Swapping side chains on a minibinder for a Verrucomicrobiae carrier domain

The target was a carrier domain-containing protein from Verrucomicrobiae, possibly a single domain of a longer chain.

Target sequence: METQTLIERFLVEEILVGTREALGATEPLVGPGGLLDSLGLLRLIQFLEETFQIRVGDGDVGEEHFGTLERLARFVDSKRAEGERS

Starting binder, a 94-residue minibinder: SLLGLKLSEEELEDLLELSSRFSRVILSKFRQFARKVEGEEGGREAAERYRRQIKADARRFFSTVYELAKANSKEVAEKVFEMYNEFLEELDAN

Predicted structure:
Amino acid sequence: METQTLIERFLVEEILVGTREALGATEPLVGPGGLLDSLGLLRLIQFLEETFQIRVGDGDVGEEHFGTLERLARFVDSKRAEGERS
Amino acid sequence: SLLGLKLSEEELEDLLELSSRFSRVILSKFRQFARKVEGEEGGREAAERYRRQIKADARRFFSTVYELAKANSKEVAEKVFEMYNEFLEELDAN
Repeated sequence: METQTLIERFLVEEILVGTREALGATEPLVGPGGLLDSLGLLRLIQFLEETFQIRVGDGDVGEEHFGTLERLARFVDSKRAEGERS
Repeated sequence: SLLGLKLSEEELEDLLELSSRFSRVILSKFRQFARKVEGEEGGREAAERYRRQIKADARRFFSTVYELAKANSKEVAEKVFEMYNEFLEELDAN
């Protein structure tokens, strides 16, 4: 998936620098034991908004949407579809 | 270093908005987790560990923003410090 691949690349290259080369689609991102700390989450949100031209609400940041790479990609695609409607 | 960086009025306003967004996003993240584990065995301990992790994150973020603001505007630095204290109060209230 293009969306998931772009997000994975950003996470690996910019947030998780030097710790891994890839990210599993179901690895936890948010929450205790998740891969993202608070700053990483904020940087991820900024990346998503800029790259995909979407808006992420403060309430969107829970496990349902941000919990794993595949959930996040699905969320982003849903937001992109909303933005494409006039 | 960040202490040598000169910021415009617009950049200082962006710094305040970034700080506000950090607070809202991170509180939302914590609240959703705390609600999820409420009533679960060990849920209180899990929420407390996460709160401590979030406090450490916030301390690093607000410390950086405060120092950058202080180098450019005492007034903005005071607002950042106030935002940090409000964040801690909100975090501890949950």

The target's site had a hydrophobic middle of Leu41, Leu42, Ile45 and Val61, flanked by the acidic Asp37, Glu49, Asp58 and Glu63 and by a loop carrying Val30, Gly31 and Pro32. The binder's first helix lay across this patch, while its second met the loop, Asp37 and Ser38. All structures and binding effects here were computed, and none was measured. Each trial modified the working design, meaning the best so far, and was compared with it.

The first trial put tryptophan in place of Tyr50 and glutamate in place of Asn85, a pair predicted to be very detrimental to binding. Tyr50, on the second helix, had rested against the target's Gly31 and Pro32, whereas Asn85, on the third, had no lasting contact. The variant could not be placed reliably. The larger ring may have fitted the loop poorly, though the added charge could also have mattered.

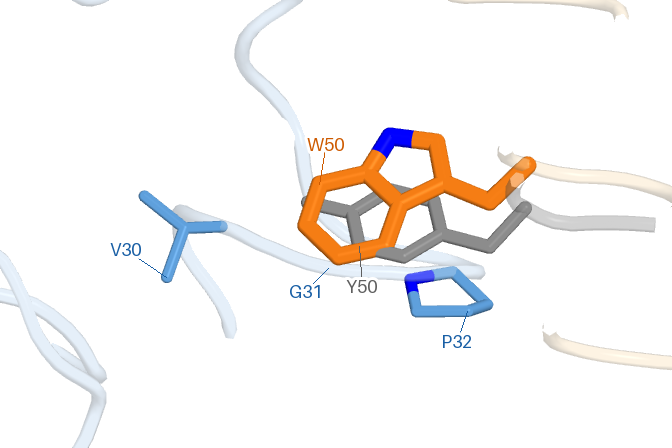
Tryptophan in place of Tyr50 near the target's Val30, Gly31 and Pro32, with the old side chain gray, the new one orange and target residues blue. In every panel, a dashed line is a polar contact in that particular model; some don't hold up in repeat predictions, and the text doesn't count them.

Glutamine in place of Lys29 with arginine in place of Gln32, both on the first helix, greatly strengthened predicted binding. Lys29 had lain against the target's Val30 and Leu41 and hydrogen-bonded to Ser38; glutamine lay against Leu41 and Val61. Arginine kept the hydrogen bond from position 32 to the target's Gly59 backbone and also reached Gly62. A neutral side chain may be easier to bury by the hydrophobic patch than lysine, but the swaps were not separated. Both entered the working design.

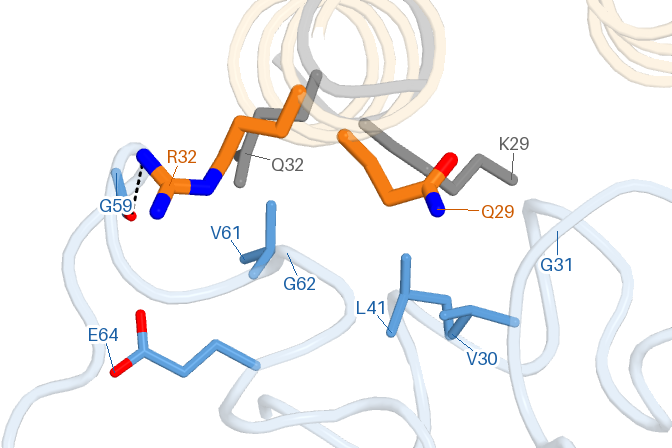
Glutamine in place of Lys29 and arginine in place of Gln32, by the target's Leu41, Gly59, Val61 and Gly62.

With valine in place of Gln29 and phenylalanine in place of Tyr50, the complex was predicted to be much less tight. Valine touched the target's Val61 but no longer Leu41, perhaps being too short. Phenylalanine kept the loop contacts without tyrosine's hydroxyl. The binder's Val25 also lost the target's Leu41, and Arg32 lost Gly62.

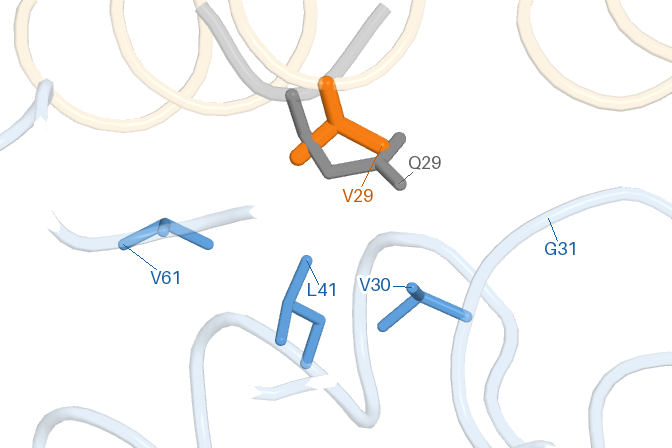
Valine in place of Gln29, beside the target's Leu41 and Val61.

Valine in place of both Tyr50 and Gln53, on the second helix, was evaluated next, and the prediction was strongly unfavorable. Both had lain against the target's Pro32, with Gln53 also hydrogen-bonding to its backbone. No dependable binding arrangement emerged. Valine is short, cannot make that bond and favors helices less, any of which could have contributed.

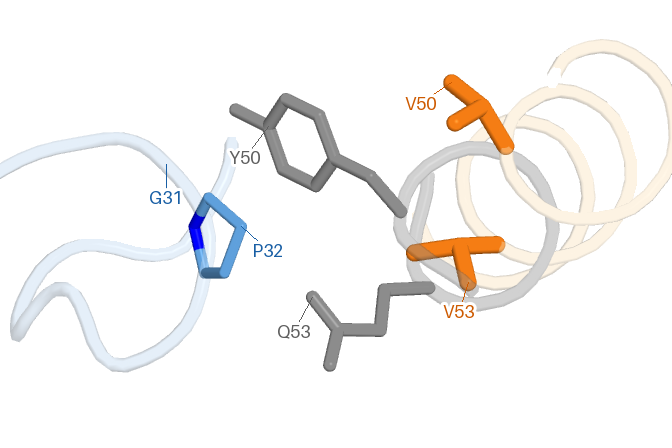
Valine in place of Tyr50 and Gln53, opposite the target's Gly31 and Pro32.

Threonine in place of Val25 and glutamine in place of Lys36, both on the first helix, sent predicted binding sharply down. Val25 had nestled among the target's Leu41, Ile45 and Val61; threonine, similar in shape but polar, kept only Val61. Lys36's salt bridge to the target's Glu63 became a hydrogen bond. Both changes plausibly cost more than was gained by Arg32 newly leaning on the target's Gly59.

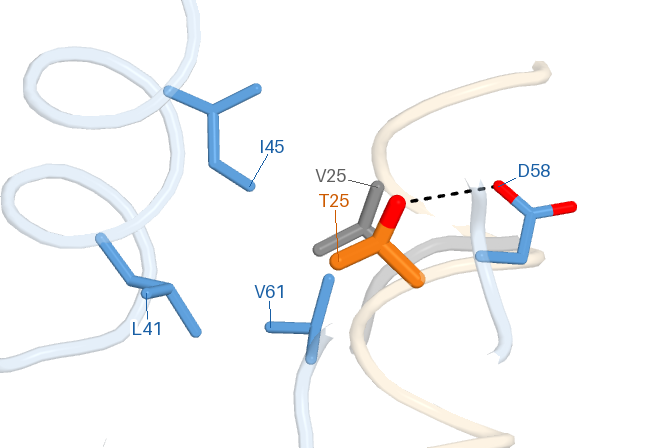
Threonine in place of Val25, among the target's Leu41, Ile45, Asp58 and Val61.

Alanine in place of Ser19 with glutamine in place of Asn85 was predicted to be about neutral for binding. These positions, on the first and third helices, made no persistent target contact before or after, which fitted the result. Neither swap was kept.

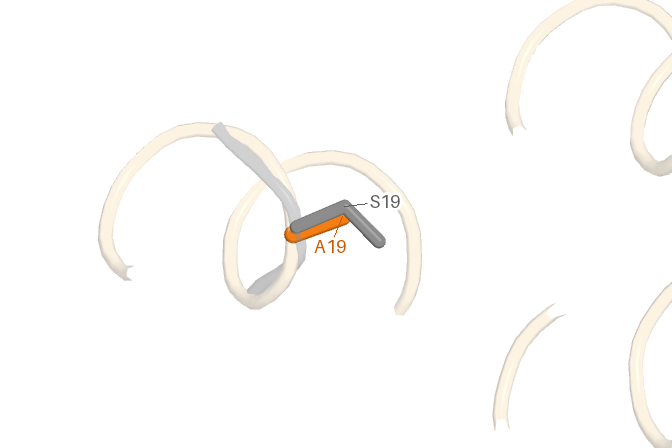
Alanine in place of Ser19, with no target residue near enough to draw.

Alanine in place of Ser19, now with phenylalanine in place of Val25, greatly weakened predicted binding. The alanine again stayed clear of the target and had just appeared harmless, pointing to the phenylalanine. Its ring left the target's Leu41 and spread over Ile45, Val56, Gly57, Asp58 and Val61. The binder's Arg21 lost its contact with Leu42 and its bond to the Val56 backbone, and Arg24 lost its salt bridge to Asp58. The extra bulk apparently disturbed its neighbors.

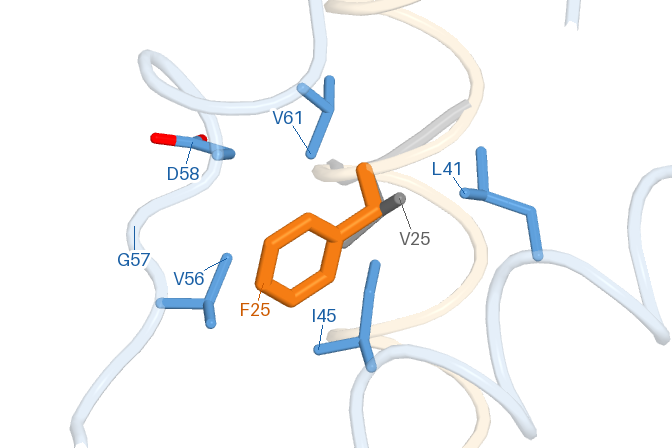
Phenylalanine in place of Val25, with the target's Leu41, Ile45, Val56, Asp58 and Val61.

The complex with phenylalanine in place of Arg24 and tyrosine in place of Phe33, both on the first helix, was predicted to hold far less tightly. Phenylalanine still lay against the target's Asp58 but could not form arginine's salt bridge. Tyrosine kept the contact with the target's Pro32. The lost charge pairing was the visible difference, though the new hydroxyl could have shared the blame.

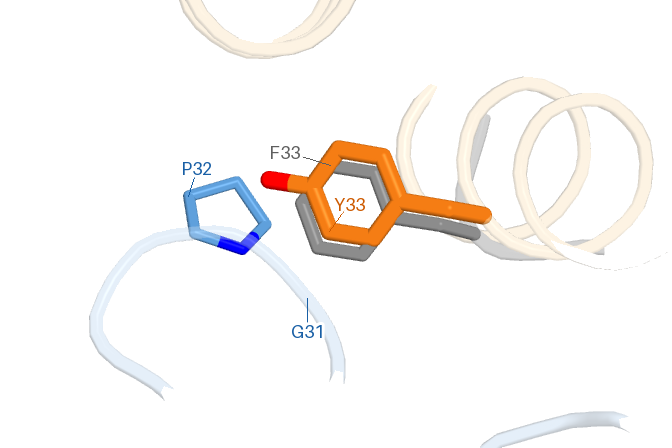
Tyrosine in place of Phe33, next to the target's Gly31 and Pro32.

For glutamate in place of Val25 with methionine in place of Ile26, the computed verdict was strongly unfavorable. Ile26, on the first helix, had touched the target's Ser38. The variant had no trustworthy placement. Glutamate would bring a negative charge into the hydrophobic patch near the target's Asp58, a likely penalty, although methionine's part was unknown.

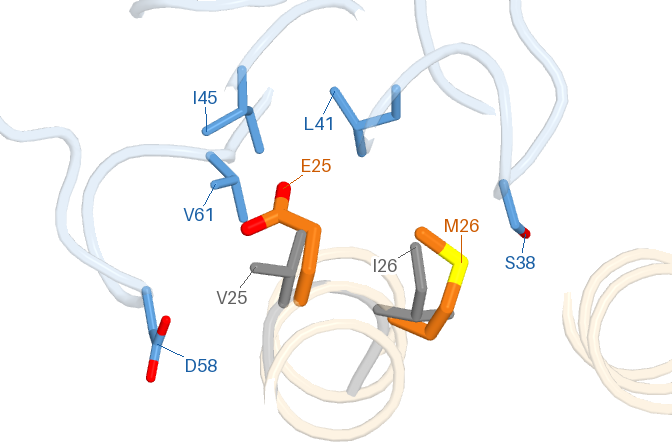
Glutamate in place of Val25 and methionine in place of Ile26, laid onto the earlier design's pose by the target's Ser38, Leu41, Ile45 and Val61.

Methionine in place of Val25 and phenylalanine in place of Tyr50 took predicted binding far below the working design. The old residues had covered the target's hydrophobic patch and Pro32 loop, respectively, and the new binding geometry was uncertain. Methionine is hydrophobic but longer and more flexible than valine, so shape may have mattered, as may the missing tyrosine hydroxyl.

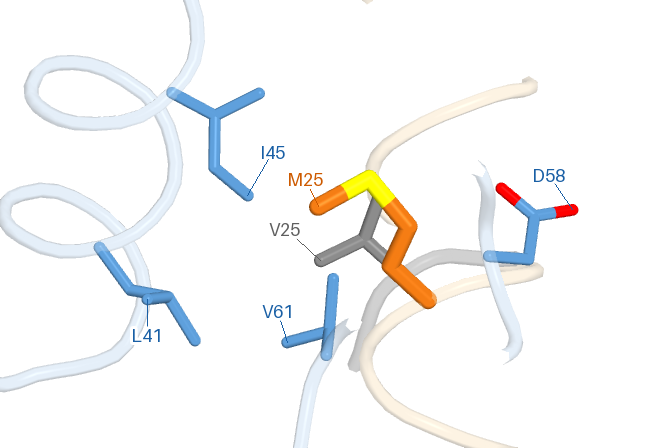
Methionine in place of Val25, near the target's Leu41, Ile45, Asp58 and Val61.

Applied together, leucine in place of Arg24 and leucine in place of Phe33 were predicted to harm binding severely. They still touched the target's Asp58 and Pro32, respectively, but the salt bridge was gone again. The binder's Arg21 also came near the target's like-charged Arg55, and Gln29 lost Val61. Hydrophobic contact seemed a poor substitute for charge pairing at position 24.

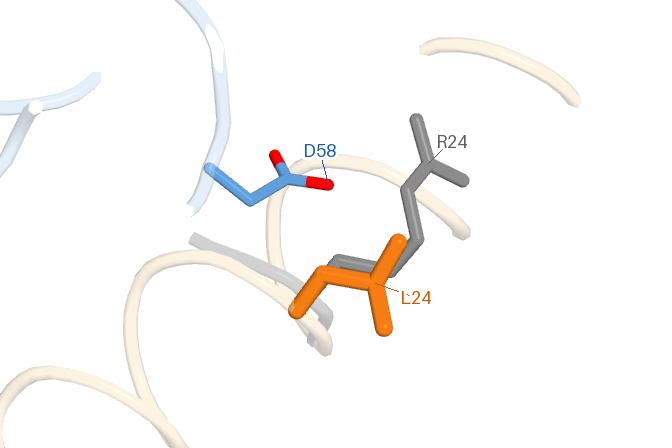
Leucine in place of Arg24, facing the target's Asp58.

Lysine in place of Ser28, on the first helix, with methionine in place of Gln53 markedly weakened predicted binding. Ser28 had sat against the target's Asp58 and bonded to its backbone; lysine only grazed Asp58 and Gly59. Methionine stayed on the target's Pro32 without glutamine's hydrogen bond. Arg32 gained a bond to the target's Val61 backbone but left Gly62, while Val25 lost Leu41 and Gln29 lost Val61. A charge complementary to Asp58 apparently did not make up for a looser fit.

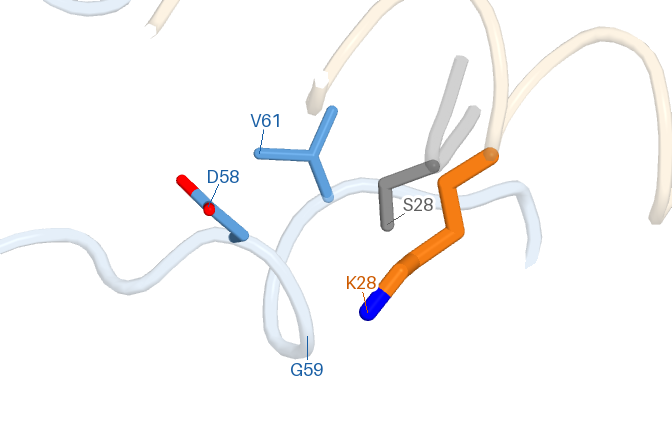
Lysine in place of Ser28, near the target's Asp58, Gly59 and Val61.

With serine in place of Ile26 and asparagine in place of Ser28, the modelled complex was much weaker. The small serine scarcely reached the target's Ser38. Asparagine bonded to the target's backbone at Asp58 and Val61, and Arg32 also bonded to Val61. However, Val25 lost the target's Ile45 and Gln29 its packing on Val61, suggesting that added hydrogen bonds did not repay lost hydrophobic contact.

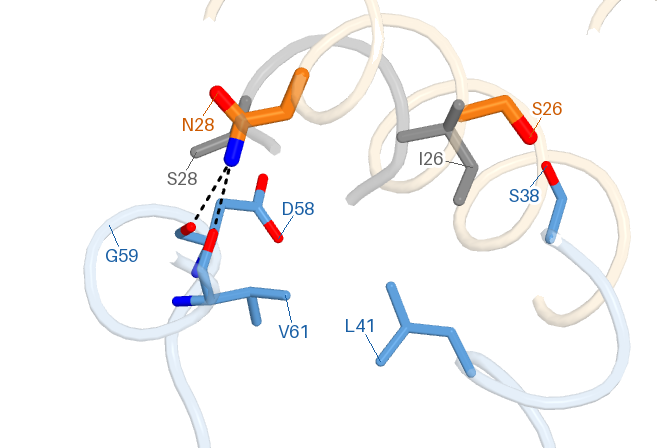
Asparagine in place of Ser28 and serine in place of Ile26, with the target's Ser38, Asp58 and Val61.

Glutamate in place of Gln53 with glutamine in place of Asn94 drew an unfavorable prediction. Position 94, at the binder's end, stayed off the target. Glutamate hardly met the target's Pro32 and lost the backbone bond, probably because it lacks glutamine's hydrogen-donating amide. Arg32 gained contact with the target's Gly59, to no net benefit.

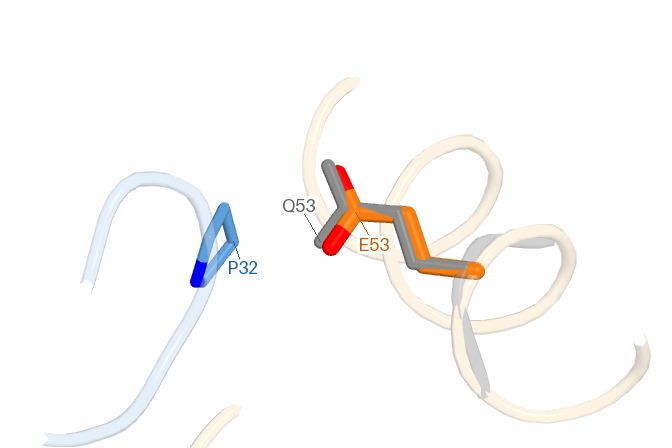
Glutamate in place of Gln53, by the target's Pro32.

Glutamine in place of Leu18 and methionine in place of Val25 brought predicted binding steeply down. Leu18, on the first helix, had covered the target's Leu42, and the variant found no convincing position. A polar group there would suit leucine poorly, but methionine at 25 had already appeared in another large loss, so the cause remained open.

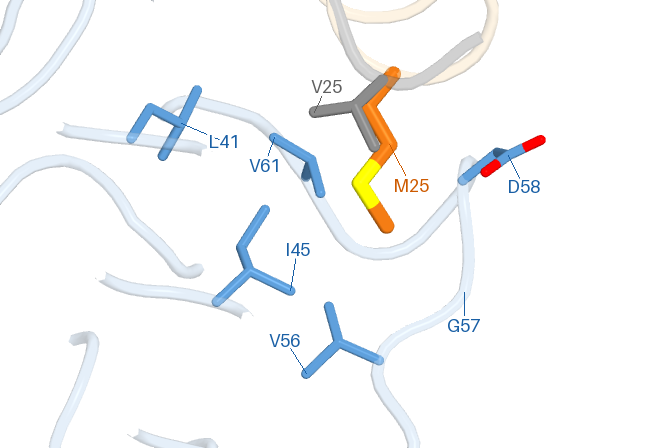
Methionine in place of Val25, amid the target's Leu41, Ile45, Val56 and Val61.

Asparagine in place of Ser28 with tyrosine in place of Arg32 was predicted to be detrimental. Asparagine kept the bond to the target's Asp58 backbone but not serine's close packing. Tyrosine rested on the target's Glu63, giving up the Gly59 bond and Gly62 contact, while Gln29 picked up Val30. Losing the backbone bond was a plausible cost.

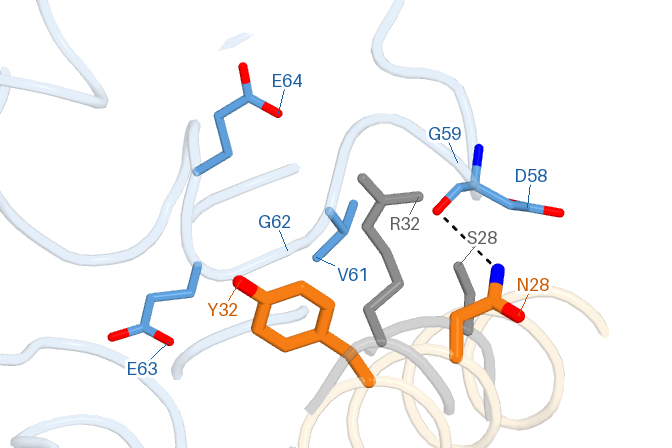
Tyrosine in place of Arg32 and asparagine in place of Ser28, along the target's Asp58, Gly59, Gly62 and Glu63.

Lysine in place of Phe22 with arginine in place of Lys36 heavily weakened predicted binding. Phe22, on the first helix, had covered the target's Ser38 and Leu42, and Lys36 had paired with Glu63. The resulting complex was too uncertain to interpret. Arginine preserves the charge, so exchanging a hydrophobic ring for lysine seemed the likelier cause.

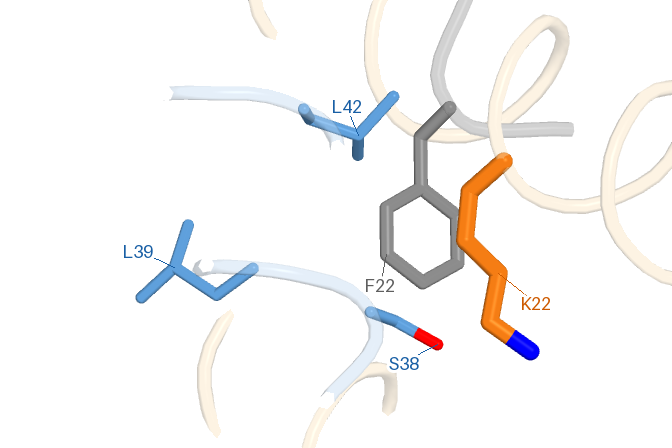
Lysine in place of Phe22, near the target's Ser38, Leu39 and Leu42.

With glutamine in place of Arg32 and glutamate in place of Asp57, the complex was predicted to bind more tightly. Restored Gln32 kept the bond to the target's Gly59 backbone but did not reach Gly62. On the second helix, Asp57 had bonded to the side chain and backbone of the target's Ser38 while sitting close to the like-charged Asp37. Glutamate kept those bonds and packed against Asp37, its extra length perhaps easing the repulsion. Both swaps were carried into the working design.

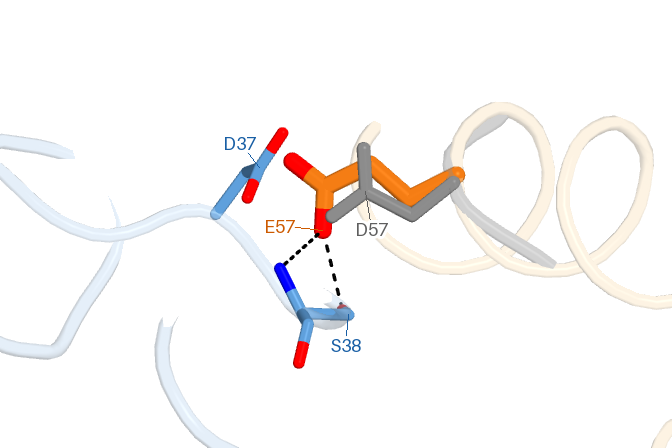
Glutamate in place of Asp57, beside the target's Asp37 and Ser38.

Asparagine in place of Arg21 with arginine in place of Phe22 was judged strongly unfavorable for predicted binding. Arg21, on the first helix, had lain on the target's Leu42, paired with Glu49 and bonded to the Val56 backbone. No reliable complex was obtained. Asparagine lacks that reach and charge, and arginine again put a charge where a ring had covered Leu42.

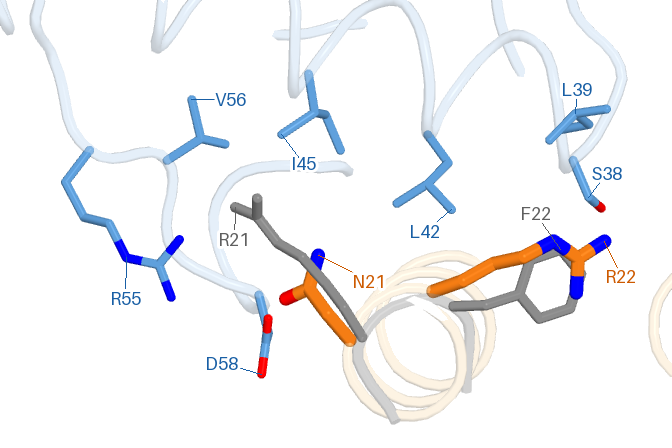
Asparagine in place of Arg21 and arginine in place of Phe22, laid onto the earlier design's pose near the target's Leu42, Ile45 and Val56.

The best design overall differed from the start only by glutamine in place of Lys29 and glutamate in place of Asp57. It was predicted to bind far better than the start, with a confidently modelled interface in which the binder's Phe61 also touched the target's Leu39.

Final binder: SLLGLKLSEEELEDLLELSSRFSRVILSQFRQFARKVEGEEGGREAAERYRRQIKAEARRFFSTVYELAKANSKEVAEKVFEMYNEFLEELDAN

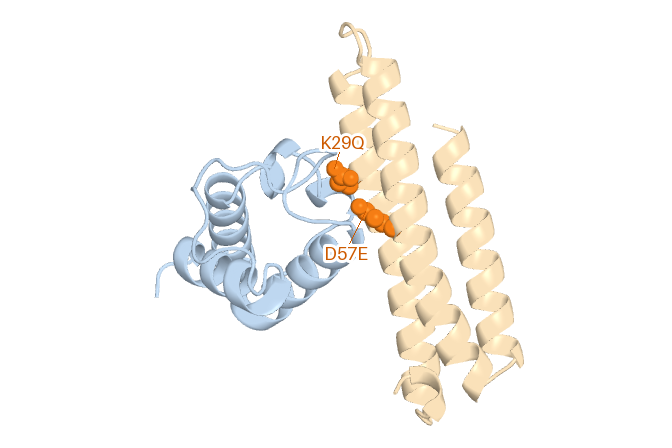
The final complex, with the target pale blue, the binder pale orange and side chains that differ from the start as orange spheres.

Since swaps came in pairs, preferences at single positions remained inferences. The predictions favored a compact hydrophobic valine at binder position 25 against the target's Leu41, Ile45 and Val61, neutral Gln29 beside it, and hydrophobic Leu18, Phe22 and Ile26 over Leu42 and Ser38. Around this center they favored positive Arg21, Arg24 and Lys36 facing the target's Glu49, Asp58 and Glu63, with a small Ser28 and a hydrogen-bond donor at 32 engaging its backbone. The target's Pro32 loop was best served by Phe33, Tyr50 and Gln53, and its Ser38 by Glu57. The predictions argued against polar or larger residues at 25, charge at 22, shortening 26 or 29, and trading salt bridges or backbone hydrogen bonds for hydrophobic contact alone.